Scientist: The target is a putative endonuclease from Alphaproteobacteria.

Target sequence: MAFYVYILASKRNGTLYIGSTDDLSRRVWQHKTKELRGFTSKYDVKLLVWYDVFDTREAAFVRERQMKEWQRRWKLELIEKNNPDWEDLYETLNR

Starting minibinder: MSKIIILKIIRAILREELREVLARLDYEGGTMSKEEYARLERMDQDLDTIIDEIEIRIEELEQ

Co-folded model of the target and the binder:
């Protein structure tokens, strides 16, 4: 059973959110549908721009907490290392 | 008190609140109701997002 840590973004270099889950596709879909209910465009955080896979829930949770303490610049560097164009990786999960 | 200092104080307060929300999800998540779990997950999202917006603003002011 796999566990994930992921970063959502509102747009390139936009507002970021970090989460963890055991079902990445379902969790990202929930974020995309929840954004329609009440946030302004500035809180429209639903593009999957980065993720990583972990063997245990505890490892994913520890990593998530570490990343939430990072400076924003470090999160941007992590994203751009493997996703310099800030593409929405959600589409690749469903293929 | 400068705008940057005020924002850093607000960020610190919100990070503390986020730590408490995350601790509850971690330690109590298996025993709380589905509704309360969802509420805390929304708080997690909101706090993380607001903190990131504050970081963006601090970076703009420090340039």
């Amino acid at each position: 059973m796999a566990f994930y840590v992921y970063i959502l973004a509102s747009k390139r270099n936009g507002t970021l959110y970090i989460g963890s889950t055991d079902d990445l596709s379902r969790r990202v879909w929930q974020h995309k549908t929840k954004e329609l209910r009440g946030f302004t465009s500035k809180y429209d955080v639903k593009l999957l721009v980065w993720y990583d896979v972990f063997d245990t829930r505890e490892a994913a949770f520890v990593r998530e907490r570490q990343m939430k303490e990072w400076q924003r610049r470090w999160k941007l560097e992590l994203i751009e290392k493997n996703n310099p164009d800030w593409e929405d990786l959600y589409e690749t999960l469903n293929r | 008190m400068s705008k940057i200092i005020i924002l850093k104080i607000i960020r610190a307060i919100l990070r503390e609140e986020l730590r408490e929300v995350l601790a509850r999800l971690d330690y109590e998540g298996g025993t709380m109701s589905k509704e309360e779990y969802a509420r805390l997950e929304r708080m997690d999202q909101d706090l993380d997002t607001i903190i990131d917006e504050i970081e963006i603003r601090i970076e703009e002011l420090e340039q």

Colleague: All structures and binding outcomes here are predictions, with no measured affinities behind them.

Scientist: The first variant makes Q45→F and I50→T in the binder's second helix. Q45 rests against target Y17, and I50 grazes target Y43. What happens?

Colleague: It is a large predicted gain, so both edits enter the parent, the design that the next variant builds on and is compared with. F45 touches target Y17, H31 and V45, binder D44 and T49 now pack against that tyrosine, and T50 has no lasting contact. The aromatic ring probably buries more surface, though neither edit is tested alone.

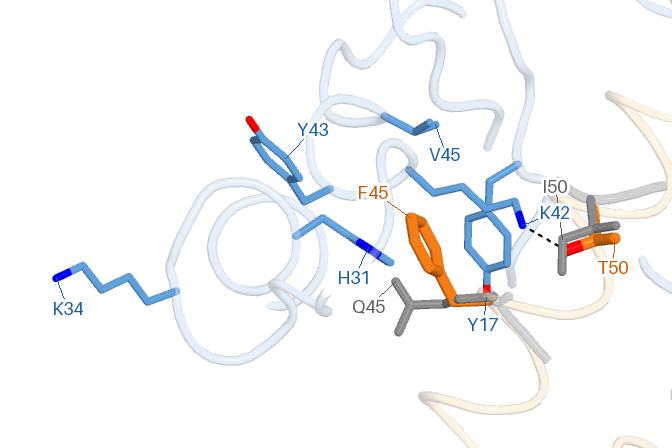
Q45→F and I50→T near target Y17, H31, Y43 and V45, with old side chains gray, new ones orange and target residues blue. Throughout, dashed lines are the polar contacts of just the one model drawn; the discussion ignores those that don't recur across predictions.

Scientist: What about E17→I with T49→I? E17, in the first helix, has no steady target contact, while T49, in the second, touches target T15 and Y17.

Colleague: The pair underperforms in silico and is dropped. I49 trades target Y17 for V45, and binder L18, D44 and F45 lose some packing. That disturbance may be the cost, but it cannot be assigned to either edit.

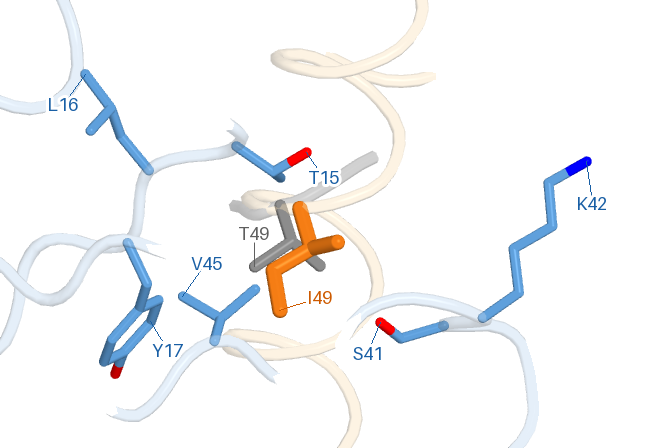
T49→I beside target T15, Y17 and V45.

Scientist: And D26→N with D48→E? D26, in the first helix, touches target F61 and pairs with R65. D48, in the second, packs against target Y17 and K68, salt-bridges K68 and hydrogen-bonds to the I18 backbone.

Colleague: This variant is predicted to bind more weakly, so the parent stays. E48 keeps the aspartate's contacts, but N26 loses the salt bridge and binder T49 leaves target Y17. Either the missing charge or the longer acid could be responsible.

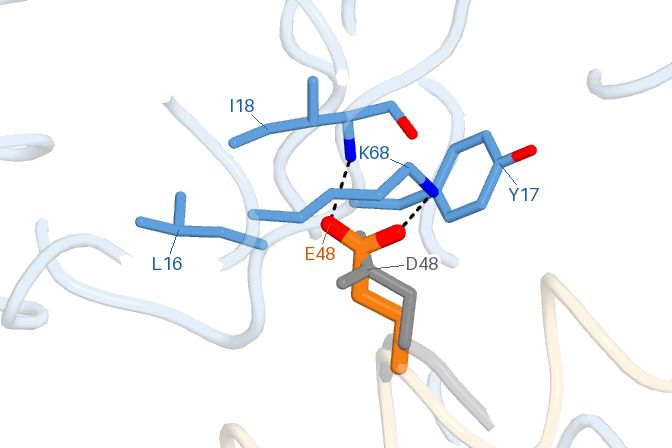
D48→E among target L16, Y17, I18 and K68.

Scientist: Next come D44→P and E59→D, both in the second helix. D44 hydrogen-bonds to target Y17 and salt-bridges K68, close to the like-charged E64. E59 only brushes target R72 and R73.

Colleague: The predicted loss is large, and neither edit is kept. No reliable binding arrangement emerges. Proline removes the carboxylate and tends to disrupt helices, a plausible cause that this pair cannot isolate.

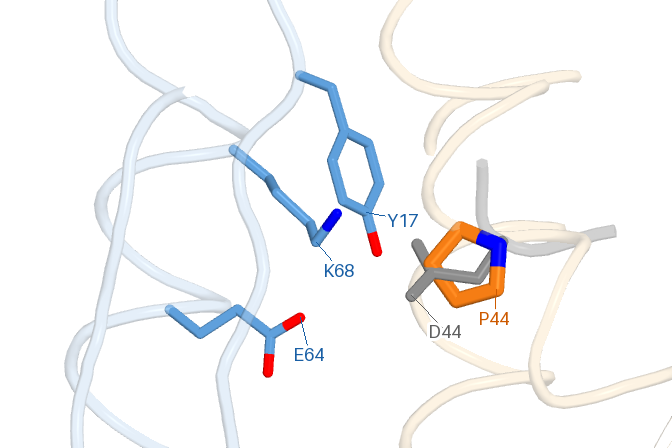
D44→P laid onto the parent's pose, near target Y17, E64 and K68.

Scientist: What does D44→A do alone, at that same spot by target Y17, E64 and K68?

Colleague: It is expected to reduce affinity sharply, and the binder again cannot be placed with confidence. Alanine suits helices, so the aspartate's hydrogen bond and salt bridge seem to matter, outweighing any repulsion from target E64. D44 stays.

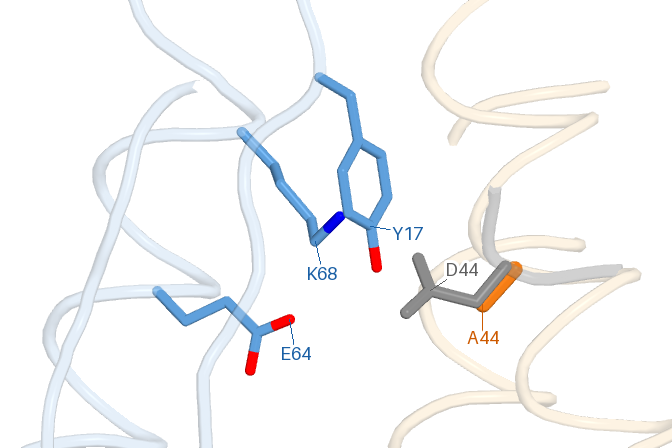
D44→A overlaid on the parent's pose, with target Y17, E64 and K68.

Scientist: Farther along that helix, E53 lies against target T15. How does E53→R fare?

Colleague: It outperforms the parent in silico and is carried forward. R53 packs against and hydrogen-bonds to both target T15 and Y43. Arginine's reach and hydrogen-bond donors probably suit these hydroxyl-bearing residues.

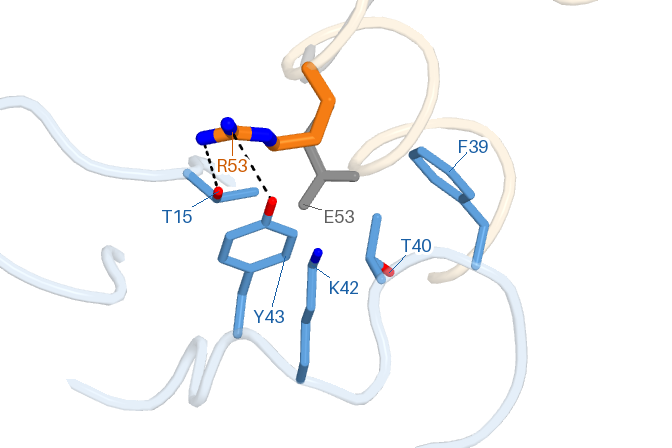
E53→R near target T15, F39, T40 and Y43.

Scientist: What about E59→D by itself, shortening the acid that skims target R72 and R73?

Colleague: Predicted binding is about the same, and the parent keeps E59. D59 just grazes target R72, so the acid's length seems unimportant. This also points toward the proline as the problem in the earlier pair.

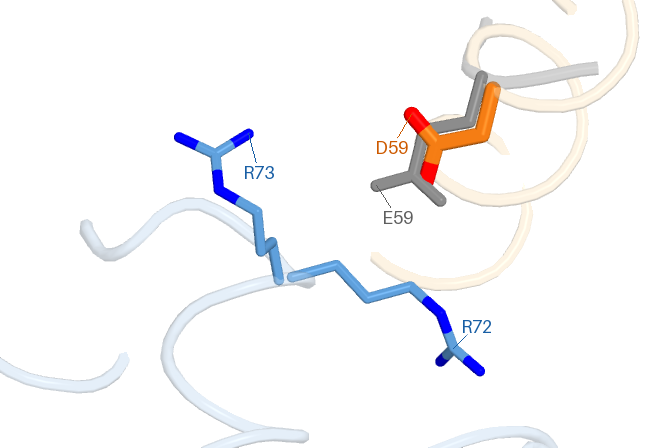
E59→D beside target R72 and R73.

Scientist: R53→F puts a ring where arginine hydrogen-bonds to target T15 and Y43. What follows?

Colleague: The predicted effect is strongly negative, so R53 remains. F53 makes only glancing contact with target Y43. Its side chain cannot supply those hydrogen bonds, suggesting that this patch rewards polar reach over hydrophobic bulk.

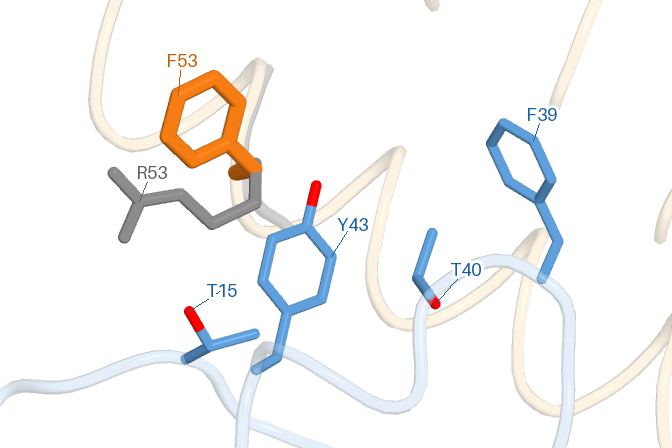
R53→F with target T15, F39, T40 and Y43.

Scientist: In the first helix, binder R15 lightly contacts target K68, E69 and W70. What about R15→V?

Colleague: It underperforms badly in silico and is set aside. There is no dependable model of the complex, and the faint original contacts don't explain so large an effect. Lost attraction to target E69 or valine's low helix propensity might contribute.

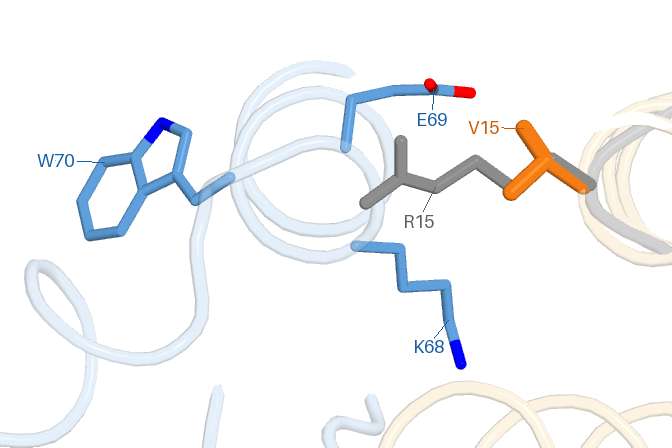
R15→V laid onto the parent's pose, near target K68, E69 and W70.

Scientist: And E59→P, near the binder's end, where glutamate brushes target R72 and R73?

Colleague: That is a predicted loss, leaving the parent unchanged. P59 has no persistent contact. Binder F45 picks up target R37, but binder E55 loses its hydrogen bond to the target R72 backbone. Proline may distort the helical turn that positions E55.

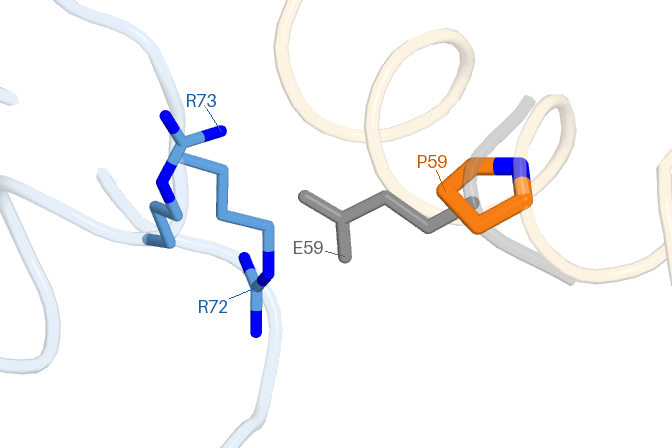
E59→P next to target R72 and R73.

Scientist: D48→W replaces the acid that engages target Y17, K68 and the I18 backbone. How does it compare?

Colleague: It is predicted to bind far more weakly and is discarded. W48 touches target L16, Y17, I18, K68 and K75, but without the hydrogen bond or salt bridge. Binder L18 and L22 leave target K68, and binder E55 loses its bond to target R72. The bulky ring may push neighboring contacts apart.

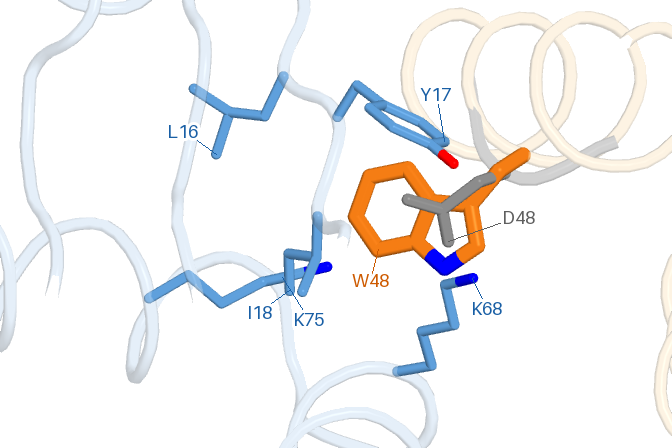
D48→W among target L16, Y17, I18, K68 and K75.

Scientist: What about T49→I alone? In this parent, T49 touches target T15 and Y17 and hydrogen-bonds to T40.

Colleague: The predicted effect is neutral, and T49 stays. I49 packs against target T15, T40 and V45. Binder F45 loses target V45, while binder D46 gains a hydrogen bond to target T40, so the changes may cancel. That casts suspicion on E17→I in the earlier pair, although the parent was different.

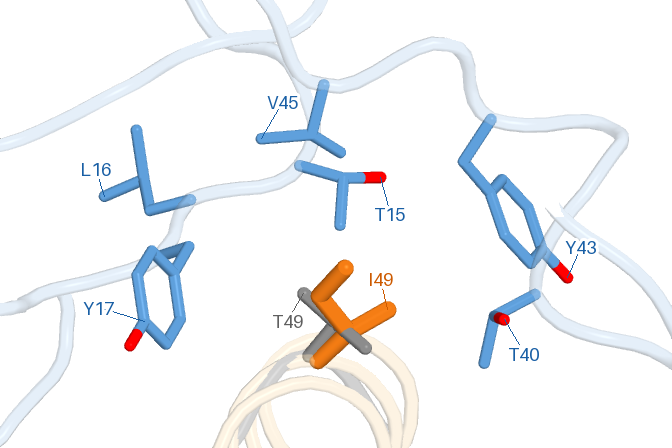
T49→I near target T15, Y17, T40 and V45.

Scientist: Then D48→Y, again replacing the partner of target K68 and the I18 backbone?

Colleague: It runs level with the parent in silico and is not adopted. Y48 packs against target L16, Y17, I18 and K68 and hydrogen-bonds to K75, which also gains a salt bridge from binder D52. Binder L18, R19 and L22 lose contacts. The new polar links, absent with tryptophan, may offset what is lost.

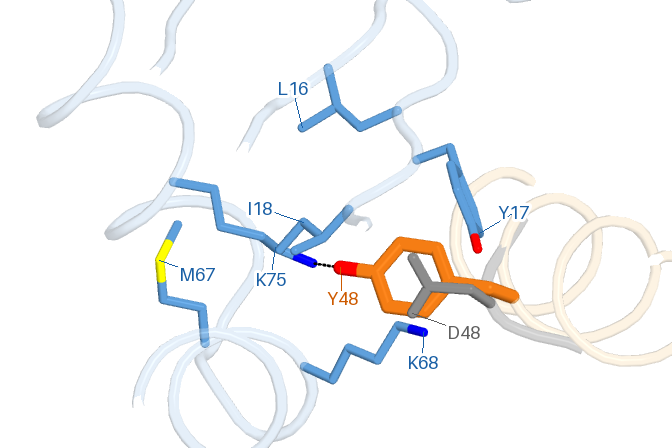
D48→Y with target L16, Y17, I18, K68 and K75.

Scientist: Binder D26 now touches only target F61. What does D26→T do?

Colleague: Expected affinity is essentially unchanged, so the parent stands. T26 still rests on target F61, while binder R42 reaches target R37 and binder D46 bonds to target T40. The charge at position 26 appears dispensable in this parent.

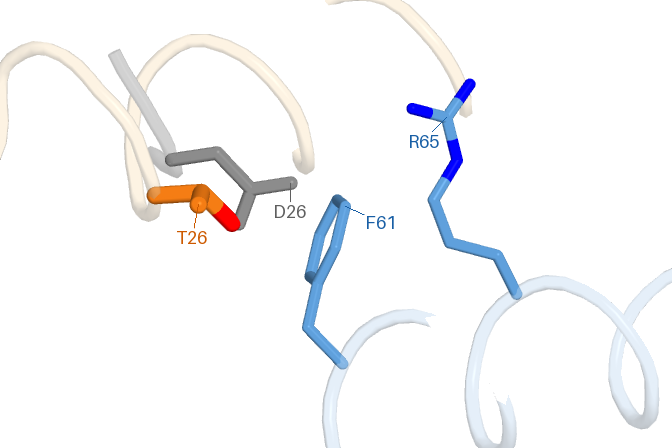
D26→T beside target F61 and R65.

Scientist: How about D44→W, where the aspartate bonds to target Y17 and K68?

Colleague: A large predicted loss rules it out, and no trustworthy bound structure emerges. Like alanine and proline, tryptophan lacks the carboxylate, and extra surface apparently cannot replace it.

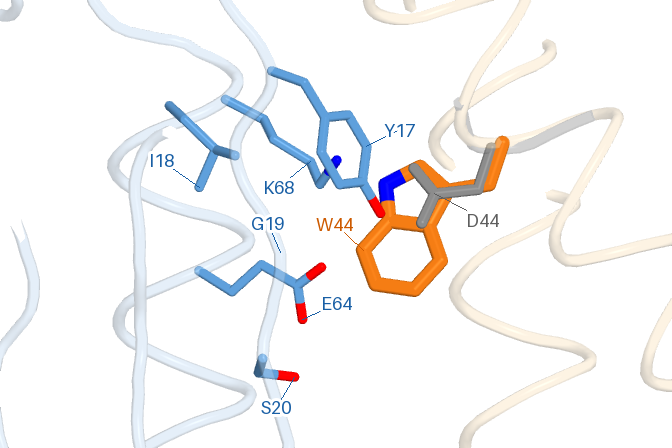
D44→W overlaid on the parent's pose, near target Y17, I18, E64 and K68.

Scientist: And E59→Y, at the position that grazes target R72 and R73?

Colleague: It is expected to reduce affinity greatly, so E59 remains. The binder sits differently, with Y59 hydrogen-bonding to target T15 and packing against T15, F39 and Y43. The ring may favor another placement at the expense of the original interface.

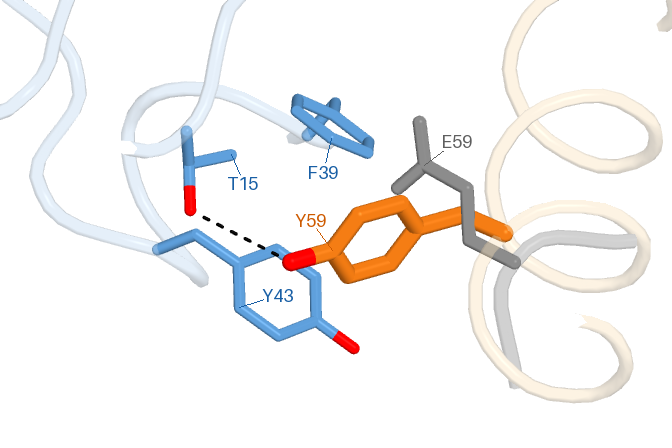
E59→Y near target T15, F39 and Y43, with the old binder laid onto the new pose.

Scientist: What about D52→Q with R53→V? D52 hydrogen-bonds to the target L16 backbone and salt-bridges R72, while R53 engages target T15 and Y43.

Colleague: Together they underperform by a wide margin in silico, and neither is kept. The binder's placement becomes uncertain. Glutamine cannot make the salt bridge and valine cannot make arginine's hydrogen bonds, so either or both could be responsible.

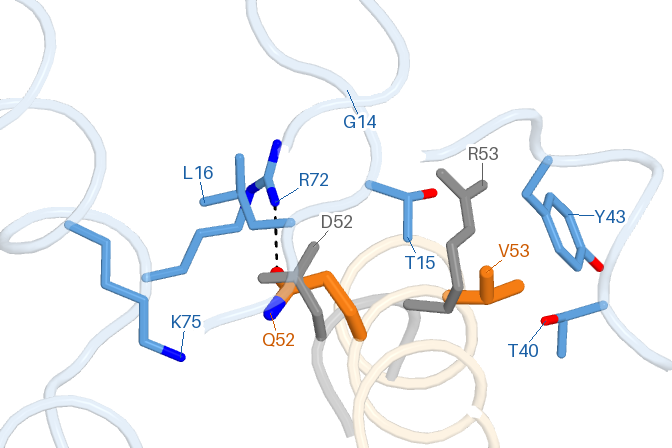
D52→Q and R53→V with target T15, L16, Y43 and R72.

Scientist: What happens with D26→F, where the aspartate lies against target F61?

Colleague: It is predicted to bind more tightly and becomes the parent. F26 packs against target R57, E58 and F61, and the backbones of binder L25 and F26 hydrogen-bond to target R57. The ring probably covers a stretch of target helix that smaller side chains cannot span.

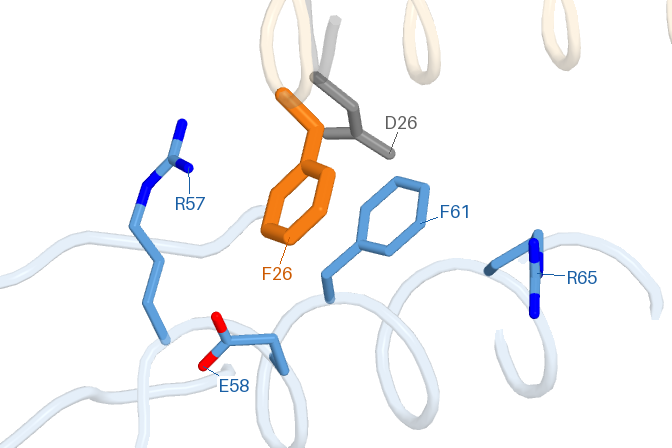
D26→F beside target R57, E58, F61 and R65.

Scientist: Which design comes out best overall?

Colleague: The one carrying D26→F, Q45→F, I50→T and E53→R, which far outperforms the start in silico and has a confidently modelled interface.

Its sequence: MSKIIILKIIRAILREELREVLARLFYEGGTMSKEEYARLERMDFDLDTTIDRIEIRIEELEQ

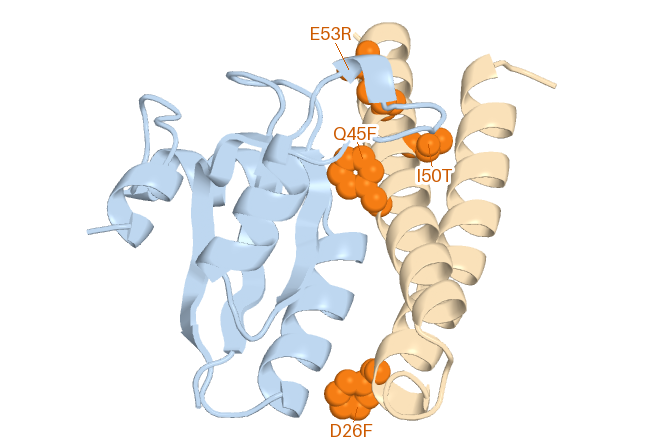
The whole final complex, with the target pale blue, the binder pale orange and side chains that differ from the start as orange spheres.

Scientist: So what does this target want from a binder?

Colleague: The predictions favor a polar core along the binder's second helix. D44 and D48 engage target Y17 and K68, D52 pairs with target R72, and D48 and D52 also bond to the backbone of the target's strand. The case for aspartate is clearest at 44, since 48 tolerates tyrosine and 52 is never edited alone.

Around that core, they favor phenylalanine at 26 against target F61, probably another at 45 against target Y17, H31 and V45, and arginine at 53 reaching target T15 and Y43. Position 49 accepts threonine or isoleucine. Binder L18, R19 and L22 meet target K68 and E69, and nearby binder R15 is worth keeping despite its modest contact.

They disfavor removing the acid at 44, tryptophan at 48, phenylalanine at 53, and proline or tyrosine at 59. Added bulk seems to help where it extends the interface while leaving the polar core intact.